Client: What surface does this antibody Fv cover on its target, a DUF5619 domain-containing protein from Archaeoglobales?

The target sequence is: MEVEVKIKDYEIDFEKATSLANSIASNFGEAMLLSWCDYKRGVRNPDVECCGENSWEIYAKNRGGNLKIKINEDYAFMFRIQ

The starting heavy and light chains are: VH: QVQLQESGPGLVKPSETLSLTCTVSGGSMSSRRQYWGWIRQPPGKGLEWIGSIYTVGLPFYNPSLKSRVTISVDTSKNQFSLKMNSMTAADTAVYYCARFTHLRVDDDDGSAAYAFDYWGQGTLVTVSS VL: QSALTQPPSVSGAPGQRVAISCTGSSALIGDANDVHWYQQLPRTAPKLLIYGNKYRPSGVPDRFSGSQSGTSASLVITGLQPEDEADYFCQSEDLSLQVTVFGTGTKVTVL

Folding the sequences together gives this model.
């Protein structure tokens, strides 16, 4: 499942994006954030050598990640919803 | 081998600002898989995470301290810094800098673990009235 | 709020086994969270002892082992040595809050 959020005329930062993603995810069940990517800064958690720039997604999917929330083209968050 | 060293004043007056610097040697701060943390320990007490920063300048702060803490990084000097405003006697502690990095694990692809693998020796900061 | 709880102290005789628990919410300890352990010898900086629940960095003796089950993690020291007398801290992250949390700490005494 994927949710895409487009915010116009407002520069959302990472902290607010995280809060928004958590709020959205909580509407689908018991949510656990597994991984994230900050495309603006080119950092991700986790950043795993084996799997390139998508390593944070592969990590989450291998651990039951089933919800991706994208905020503009700037941030993305992988959740497990139970 | 990576080494971290804290530097700054050992004595701070109440209400003033603490400024500490951590110098990284034996390696660089260029990896995006690492971020740099400040941790403190009041005498005889446990460890308290203050905050961390990725090399690219993305910081994270302990919510209880966030209003008075700023962490910054200067990669040209291999340094990162802590500023803490409005110091009180409760802020008397040993202040550590540490590297937080992805550590390799022997699991399947996409395995990851982040931990503080290198610590500075710590610097005692006393807030005296 | 976000906390990792450890027993304040444990003790054992040389050669014995001791175990240190670390308990927290499912946001801090679970099948998707990693727990790390640090050893702090008297008047020294903490040192990474176990990472990713169970892995030892190079130079850490195999008498130290870690595990995680449910919302609890455990550090086990077998063949307890006098030099193991130290404080031990667990650590995890709450990724939703973007915070790092250290456990309350456990003093190991070698009798």
């Amino acid at each position: 499942m994927e949710v895409e959020v487009k915010i116009k005329d407002y520069e959302i930062d990472f902290e607010k994006a995280t809060s928004l993603a958590n709020s959205i995810a909580s509407n689908f069940g018991e949510a656990m954030l597994l991984s994230w990517c900050d495309y603006k800064r080119g950092v991700r958690n986790p950043d795993v050598e084996c799997c390139g720039e998508n390593s944070w997604e592969i990590y989450a999917k291998n651990r039951g990640g089933n919800l991706k929330i994208k905020i503009n083209e700037d941030y993305a968050f992988m959740f497990r919803i139970q | 081998q990576v080494q971290l060293q804290e530097s700054g004043p050992g004595l701070v007056k109440p209400s003033e600002t603490l400024s500490l610097t951590c110098t990284v040697s034996g390696g660089s701060m260029s990896s995006r898989r690492q971020y740099w943390g400040w941790i403190r320990q009041p005498p005889g007490k446990g460890l308290e995470w203050i905050g961390s920063i990725y090399t690219v300048g993305l910081p994270f702060y302990n919510p209880s301290l966030k209003s008075r803490v700023t962490i910054s990084v200067d990669t040209s000097k291999n340094q990162f810094s802590l500023k803490m405003n409005s110091m009180t006697a409760a802020d008397t502690a040993v202040y550590y800098c540490a590297r937080f990095t992805h550590l390799r694990v022997d699991d399947d692809d996409g395995s990851a673990a982040y931990a503080f693998d290198y610590w500075g020796q710590g610097t005692l900061v006393t807030v005296s009235s | 709020q976000s906390a990792l709880t450890q027993p304040p102290s444990v003790s054992g005789a040389p050669g014995q086994r001791v175990a240190i628990s670390c308990t927290g919410s499912s946001a801090l300890i679970g099948d998707a969270n990693d727990v790390h352990w640090y050893q702090q010898l008297p008047r020294t900086a903490p040192k990474l002892l176990i990472y990713g629940n169970k892995y030892r960095p190079s130079g850490v003796p195999d008498r130290f082992s870690g595990s995680q089950s449910g919302t609890s993690a455990s550090l086990v020291i077998t063949g307890l040595q006098p030099e193991d007398e130290a404080d031990y801290f667990c650590q995890s992250e709450d990724l939703s809050l973007q915070v790092t949390v250290f456990g309350t700490g456990t003093k190991v005494t070698v009798l």

Consultant: It covers strands bearing aromatic and aliphatic side chains, neighboring helices and a partly acidic loop. All structures and outcomes here are computed from modelled interfaces, not measured. Numbering runs sequentially along each chain, and I mark binder residues as heavy or light. Each round is compared with the reference, the best design so far.

Client: Does glutamate in place of heavy Leu58, with glutamine in place of light Ser96, weaken binding?

Consultant: Yes, predicted binding falls sharply. Heavy Leu58 lies against target Phe14, Trp36 and Arg41. Glutamate forms a salt bridge with that arginine but leaves both rings and sits near the negative target Asp13. That probably outweighs the glutamine's added hydrogen bond to target Asn22, though neither mutation is tested alone.

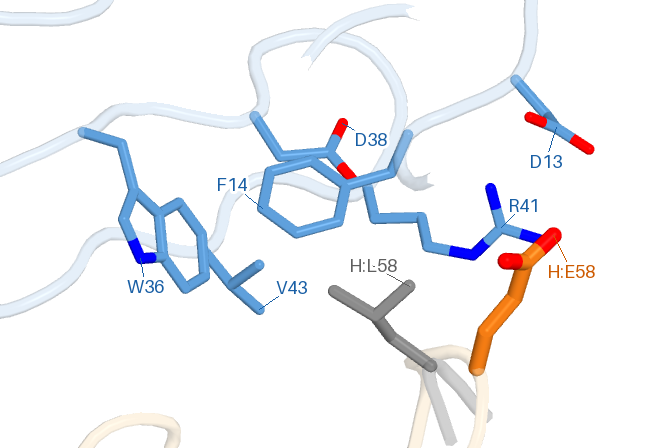
Glutamate (orange) in place of heavy Leu58 (gray), with target residues including Asp13, Phe14, Trp36 and Arg41 in blue. Dashes in these pictures mark polar contacts in a single prediction; some don't hold up in repeat predictions, and the text doesn't count them.

Client: Up, down or flat for glutamine in place of heavy Tyr54 and tyrosine in place of light Gln98?

Consultant: Far down, by prediction. Heavy position 54 keeps target Val43 but loses target Trp36, which light Leu95 also leaves. The new light tyrosine reaches that tryptophan and hydrogen-bonds to target Thr18, yet apparently cannot replace the original packing.

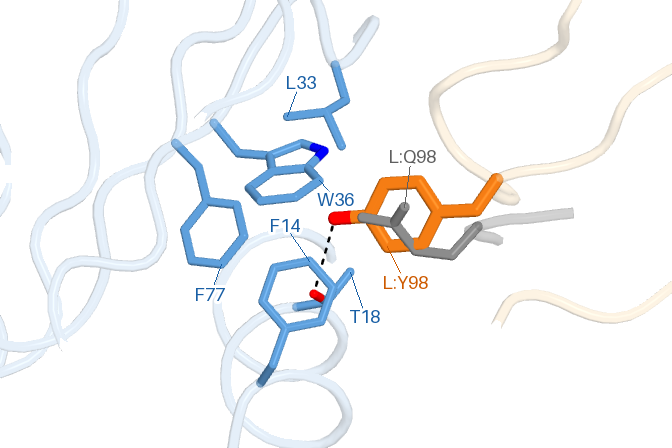
Tyrosine in place of light Gln98, with target Phe14, Thr18, Leu33 and Trp36.

Client: Stronger or weaker with isoleucine in place of heavy Val56 and leucine in place of light Asp31?

Consultant: Much weaker in the model. Isoleucine keeps valine's contacts with target Arg41 and Val43, but nearby heavy Leu58 leaves target Phe14 and Trp36. The uncharged light leucine also forfeits aspartate's salt bridge to target Arg80. Either loss could matter.

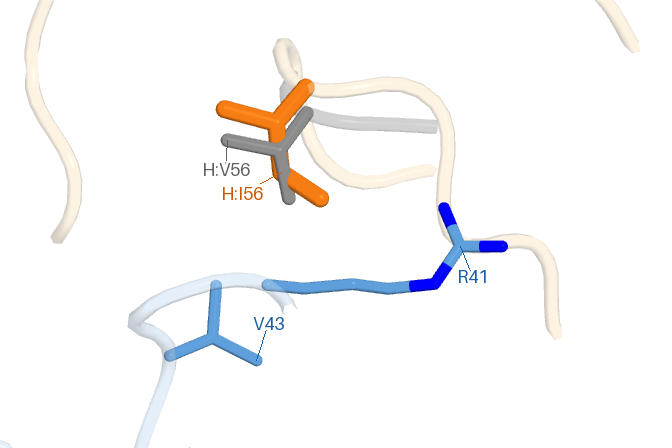
Isoleucine in place of heavy Val56, with target Arg41 and Val43.

Client: With threonine in place of heavy Arg33 and glutamate in place of heavy Val56, is binding tightened or loosened?

Consultant: Seemingly neither, as predicted binding is about level, so the reference stays. Arginine rests on target Asp47 and Glu49, whereas threonine only grazes the aspartate, which also loses its salt bridge to heavy Arg32. The new glutamate keeps target Val43 but not Arg41. These lost contacts look dispensable.

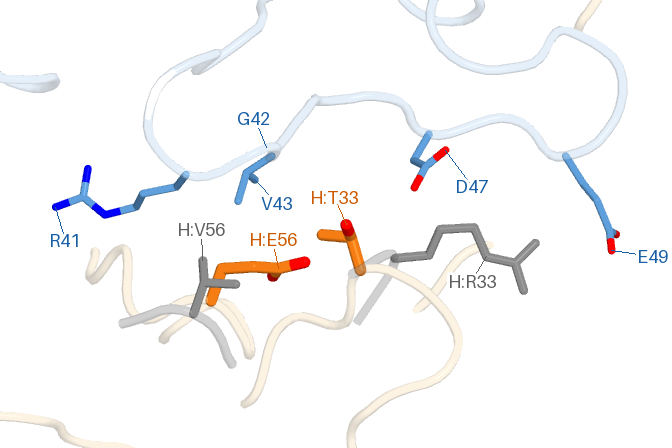
Glutamate in place of heavy Val56 and threonine in place of heavy Arg33, with target Arg41, Val43, Asp47 and Glu49.

Client: Does binding suffer with tryptophan in place of heavy Tyr35 and phenylalanine in place of heavy Ala112?

Consultant: Yes, the predicted loss is large. The tyrosine has no lasting target contact, and the alanine sits against target Pro46. The variant cannot be placed reliably, so crowding by the larger rings is only a guess.

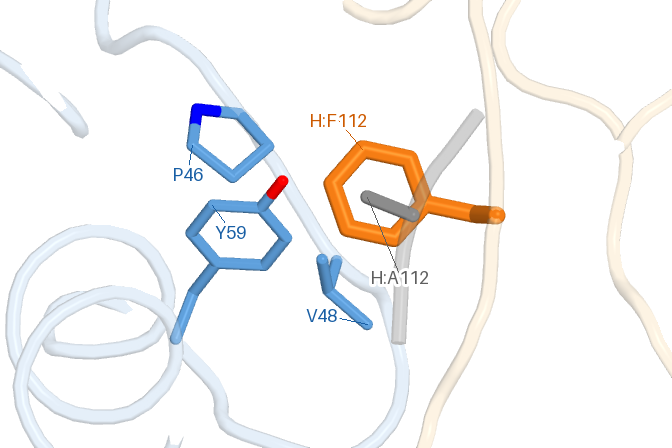
Phenylalanine in place of heavy Ala112, with target Pro46, Val48 and Tyr59.

Client: Which way does binding move with tyrosine in place of heavy Phe60 and glutamate in place of light Leu95?

Consultant: Steeply down, the prediction says. In the reference, heavy Phe60 meets target Phe14 and Trp36, and light Leu95 covers target Leu33, Leu34 and Trp36. The variant's arrangement is uncertain, but burying a charge in that greasy patch would plausibly be costly.

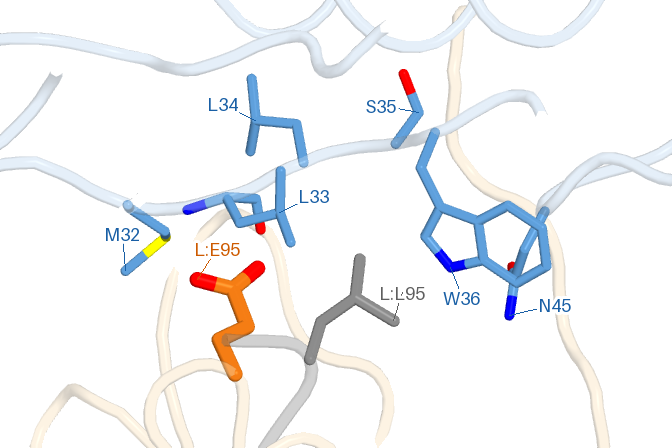
Glutamate in place of light Leu95, overlaid on the reference's pose, with target Leu33, Leu34 and Trp36.

Client: Pick the word for histidine in place of heavy Gly110 and glutamine in place of heavy Tyr114: stronger or weaker?

Consultant: Stronger, as modelled, and both mutations enter the reference. Glycine only skims the surface, while histidine reaches target Cys51. Glutamine preserves tyrosine's contact with target Pro46 and hydrogen bond to the target Asp47 backbone, and adds a hydrogen bond to target Asn45. Either gain may be responsible.

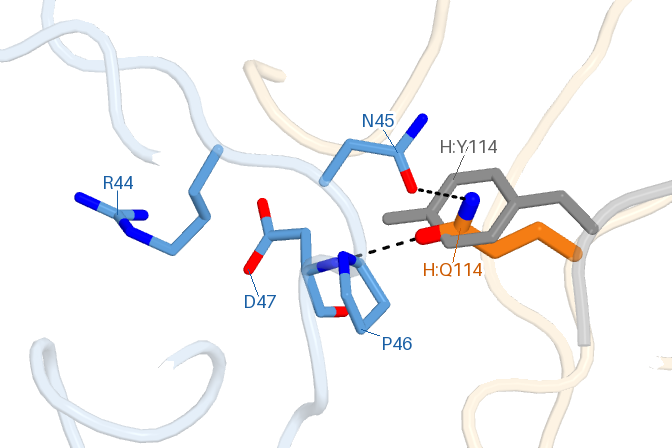
Glutamine in place of heavy Tyr114, with target Asn45, Pro46 and Asp47.

Client: Do glutamate in place of heavy Ala112 and tyrosine in place of light Leu95 tighten or loosen binding?

Consultant: They loosen it greatly in the prediction. Alanine's packing on target Pro46 and Tyr59 disappears, as does leucine's on target Leu33, Leu34 and Trp36. Both larger replacements merely brush the target, suggesting a poor fit, and heavy Gln114 loses target Pro46 and Asp47.

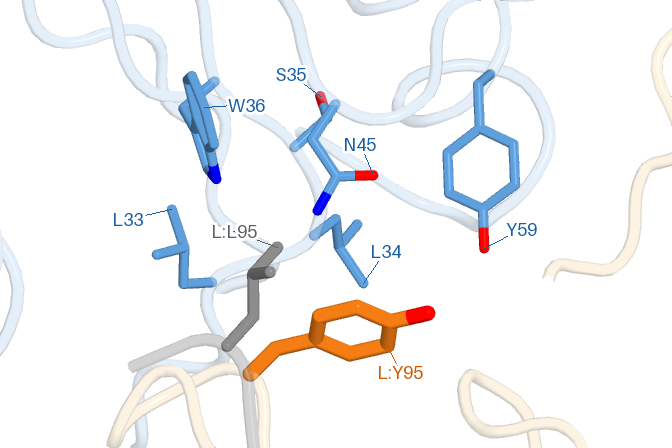
Tyrosine in place of light Leu95, with target Leu33, Leu34 and Trp36.

Client: Does phenylalanine in place of heavy Arg32, with serine in place of heavy Tyr54, weaken binding?

Consultant: Yes, by a wide computed margin. Heavy position 32 hardly meets the target either way. Serine, however, gives up tyrosine's packing on target Trp36 and Val43, which makes the missing ring the likelier cause.

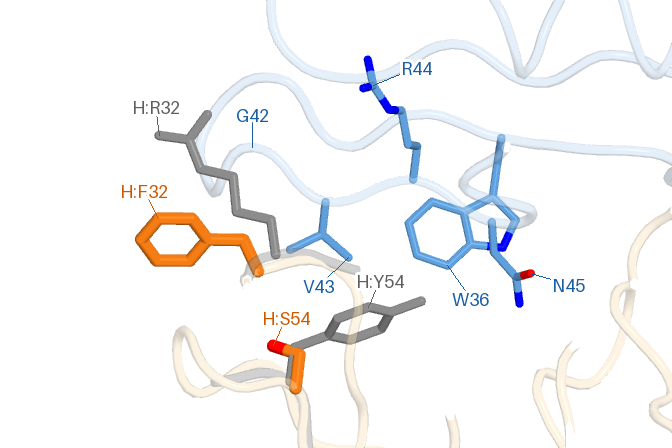
Phenylalanine in place of heavy Arg32 and serine in place of heavy Tyr54, with target Trp36, Gly42 and Val43.

Client: Up, down or flat with valine in place of heavy His102 and asparagine in place of light Ser96?

Consultant: Up, by prediction, and both are carried forward. Serine bonds to target Asn22 only through its backbone. Asparagine keeps that, adds hydrogen bonds to target Asn22 and the backbone of Ala31 and Leu33, and rests on target Met32 and Leu33. Its amide, both donor and acceptor, seems suited to this exposed strand. Heavy position 102 meanwhile trades target Val48 for Asp47, so the credit is unresolved.

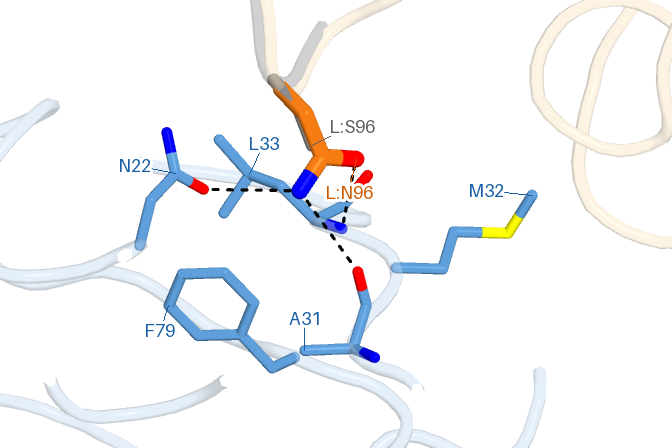
Asparagine in place of light Ser96, with target Asn22, Ala31, Met32 and Leu33.

Client: Take lysine in place of heavy Arg32, leucine in place of heavy Tyr35, proline in place of heavy Asp109 and valine in place of heavy Ala112. Stronger or weaker?

Consultant: Stronger in the model, making this the reference. Valine extends alanine's contact with target Pro46 to Val48 and Tyr59, perhaps filling a small nonpolar hollow. Lysine settles on target Val43, which arginine only grazes, and hydrogen-bonds to the target Gly42 backbone. Proline keeps aspartate's contacts with target Cys50 and Cys51 and may stiffen the binder's loop, while leucine, like tyrosine, makes no stable contact. Together they apparently outweigh lost interactions with target Asp47.

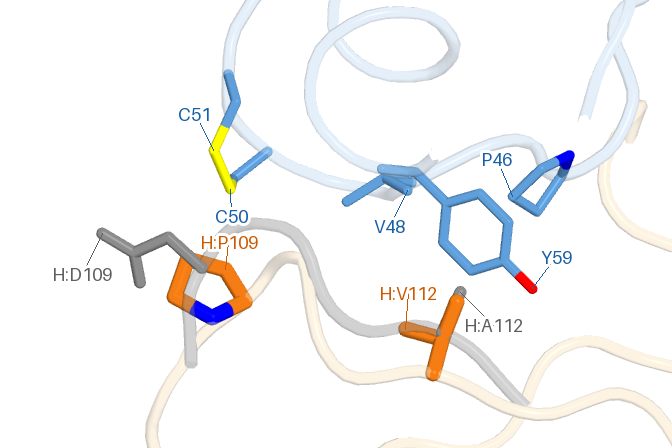
Valine in place of heavy Ala112 and proline in place of heavy Asp109, with target Pro46, Val48, Cys50, Cys51 and Tyr59.

Client: Is binding weakened by proline in place of heavy Val56, arginine in place of heavy Leu58, glycine in place of light Asn33 and asparagine in place of light Asp34?

Consultant: Yes, expected binding drops heavily. Arginine pairs with target Asp38 but sits beside the positive target Arg41 and loses leucine's contact with target Trp36. Light Leu95 also leaves that tryptophan, and proline loses target Arg41. The mutated light positions scarcely touch the target before or after, so I suspect the heavy mutations.

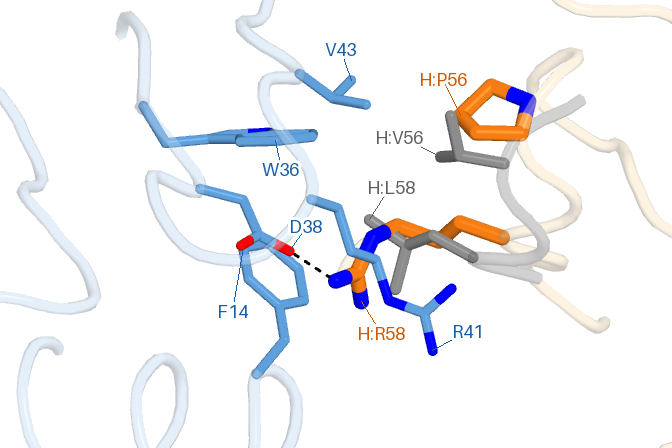
Arginine in place of heavy Leu58 and proline in place of heavy Val56, with target Phe14, Trp36, Asp38 and Arg41.

Client: How does binding move with isoleucine in place of heavy Met29 and aspartate in place of heavy Thr101?

Consultant: It is predicted to stay about flat, and neither is kept. Neither position engages the target, before or after. Heavy Gln114 loses its hydrogen bond to target Asn45 at no evident cost.

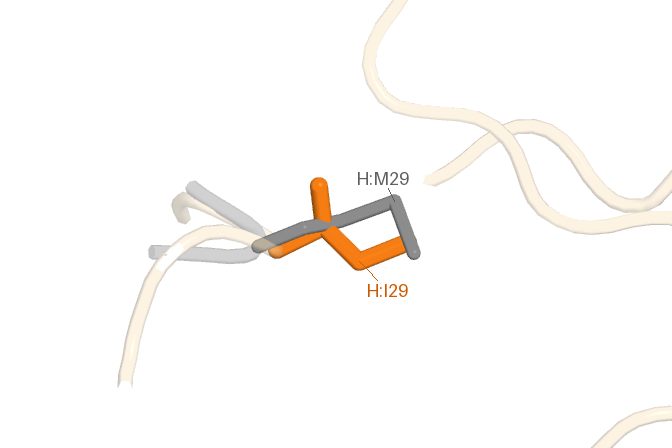
Isoleucine in place of heavy Met29, with no target residue near enough to draw.

Client: Stronger or weaker with isoleucine in place of heavy Tyr54, tyrosine in place of both heavy Phe60 and heavy Ser111, and phenylalanine in place of light Leu95?

Consultant: Much weaker, as computed. Heavy position 54 loses target Val43 and its hydrogen bond to target Asn45, while heavy 60 and light 95 both leave target Trp36. A new hydrogen bond from heavy Tyr111 to target Arg63 apparently cannot compensate.

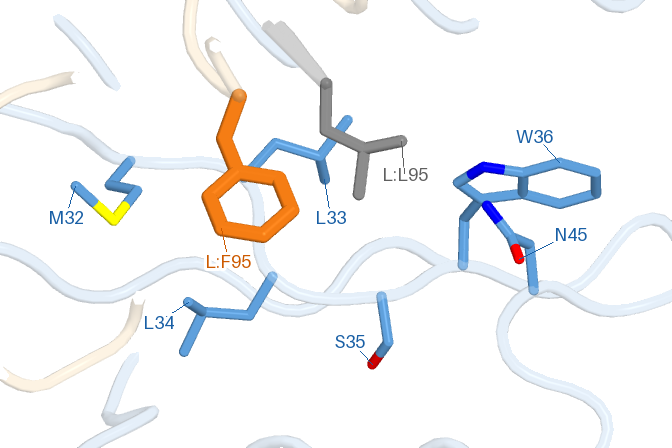
Phenylalanine in place of light Leu95, with target Met32, Leu33, Leu34 and Trp36.

Client: Tightened or loosened with glycine in place of heavy Phe100 and asparagine in place of light Gln98?

Consultant: Loosened, by the look of the model. The shorter amide trades glutamine's packing on target Phe14 and Thr18 for a hydrogen bond to target Trp36, possibly a poor exchange. Heavy position 100 has no consistent target contact either way, though its ring might support the binder's loop.

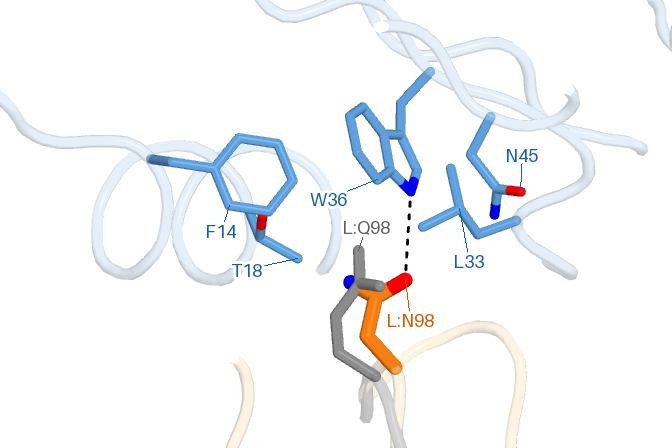
Asparagine in place of light Gln98, with target Phe14, Thr18 and Trp36.

Client: Does phenylalanine in place of heavy Pro109, with glutamine in place of light Asp31, weaken binding?

Consultant: Yes, it is predicted to. Phenylalanine meets target Val48 instead of Cys50 and Cys51, and neighboring heavy His110 shifts from target Ser55 and Ile58 toward Asn62 and Arg63. Glutamine gains target Met32 but reduces the salt bridge with target Arg80 to a hydrogen bond. Either mutation could be responsible.

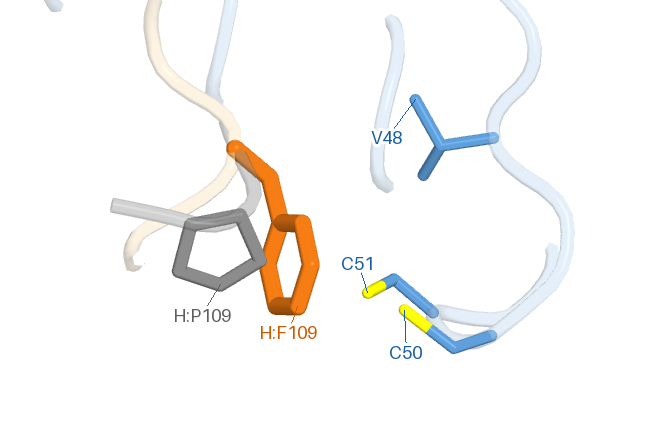
Phenylalanine in place of heavy Pro109, with target Val48, Cys50 and Cys51.

Client: Up, down or flat for tyrosine in place of heavy Val112 and valine in place of heavy Gln114?

Consultant: Down, in the prediction. Tyrosine keeps target Val48 but loses Pro46 and Tyr59, probably because it is too bulky. The new valine reaches neither of glutamine's partners, target Asn45 and Pro46.

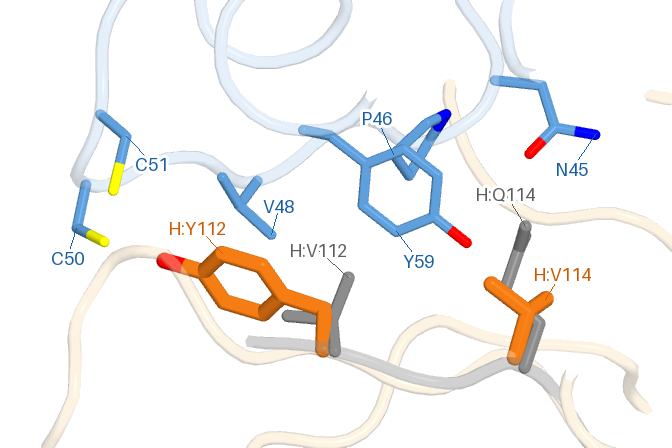
Tyrosine in place of heavy Val112 and valine in place of heavy Gln114, with target Asn45, Pro46, Val48 and Tyr59.

Client: Which design is best overall?

Consultant: The reference from round eleven, predicted to bind far better than the start, with a confidently modelled interface. It carries heavy Lys32, Leu35, Val102, Pro109, His110, Val112 and Gln114, plus light Asn96.

Its sequences are: VH: QVQLQESGPGLVKPSETLSLTCTVSGGSMSSKRQLWGWIRQPPGKGLEWIGSIYTVGLPFYNPSLKSRVTISVDTSKNQFSLKMNSMTAADTAVYYCARFTVLRVDDDPHSVAQAFDYWGQGTLVTVSS VL: QSALTQPPSVSGAPGQRVAISCTGSSALIGDANDVHWYQQLPRTAPKLLIYGNKYRPSGVPDRFSGSQSGTSASLVITGLQPEDEADYFCQSEDLNLQVTVFGTGTKVTVL

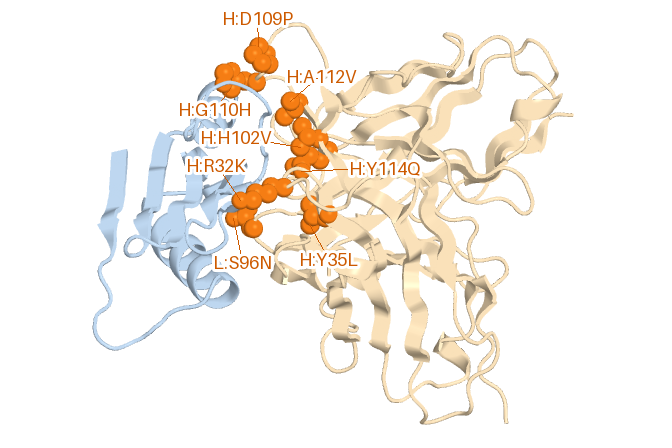
The whole final complex, with the target pale blue, the binder pale orange and side chains that differ from the start as orange spheres.

Client: So what does this target want from a binder?

Consultant: The mutations come in groups, so individual preferences are inferences. The predictions favor nonpolar cover around target Phe14, Leu33 and Trp36, from aromatic rings at heavy 54 and 60 and leucines at heavy 58 and light 95. Around that core they favor asparagine at light 96 for the target backbone, glutamine's reach at light 98, and aspartate at light 31 opposite target Arg80. Along target Gly42 to Cys51, they favor heavy Lys32, Pro109, His110, a compact Val112 and Gln114.

They disfavor charge at heavy 58, charge or rings at light 95, large side chains at heavy 112 and removing the ring at heavy 54. In these predictions, new polar contacts do not make up for lost packing on target Trp36.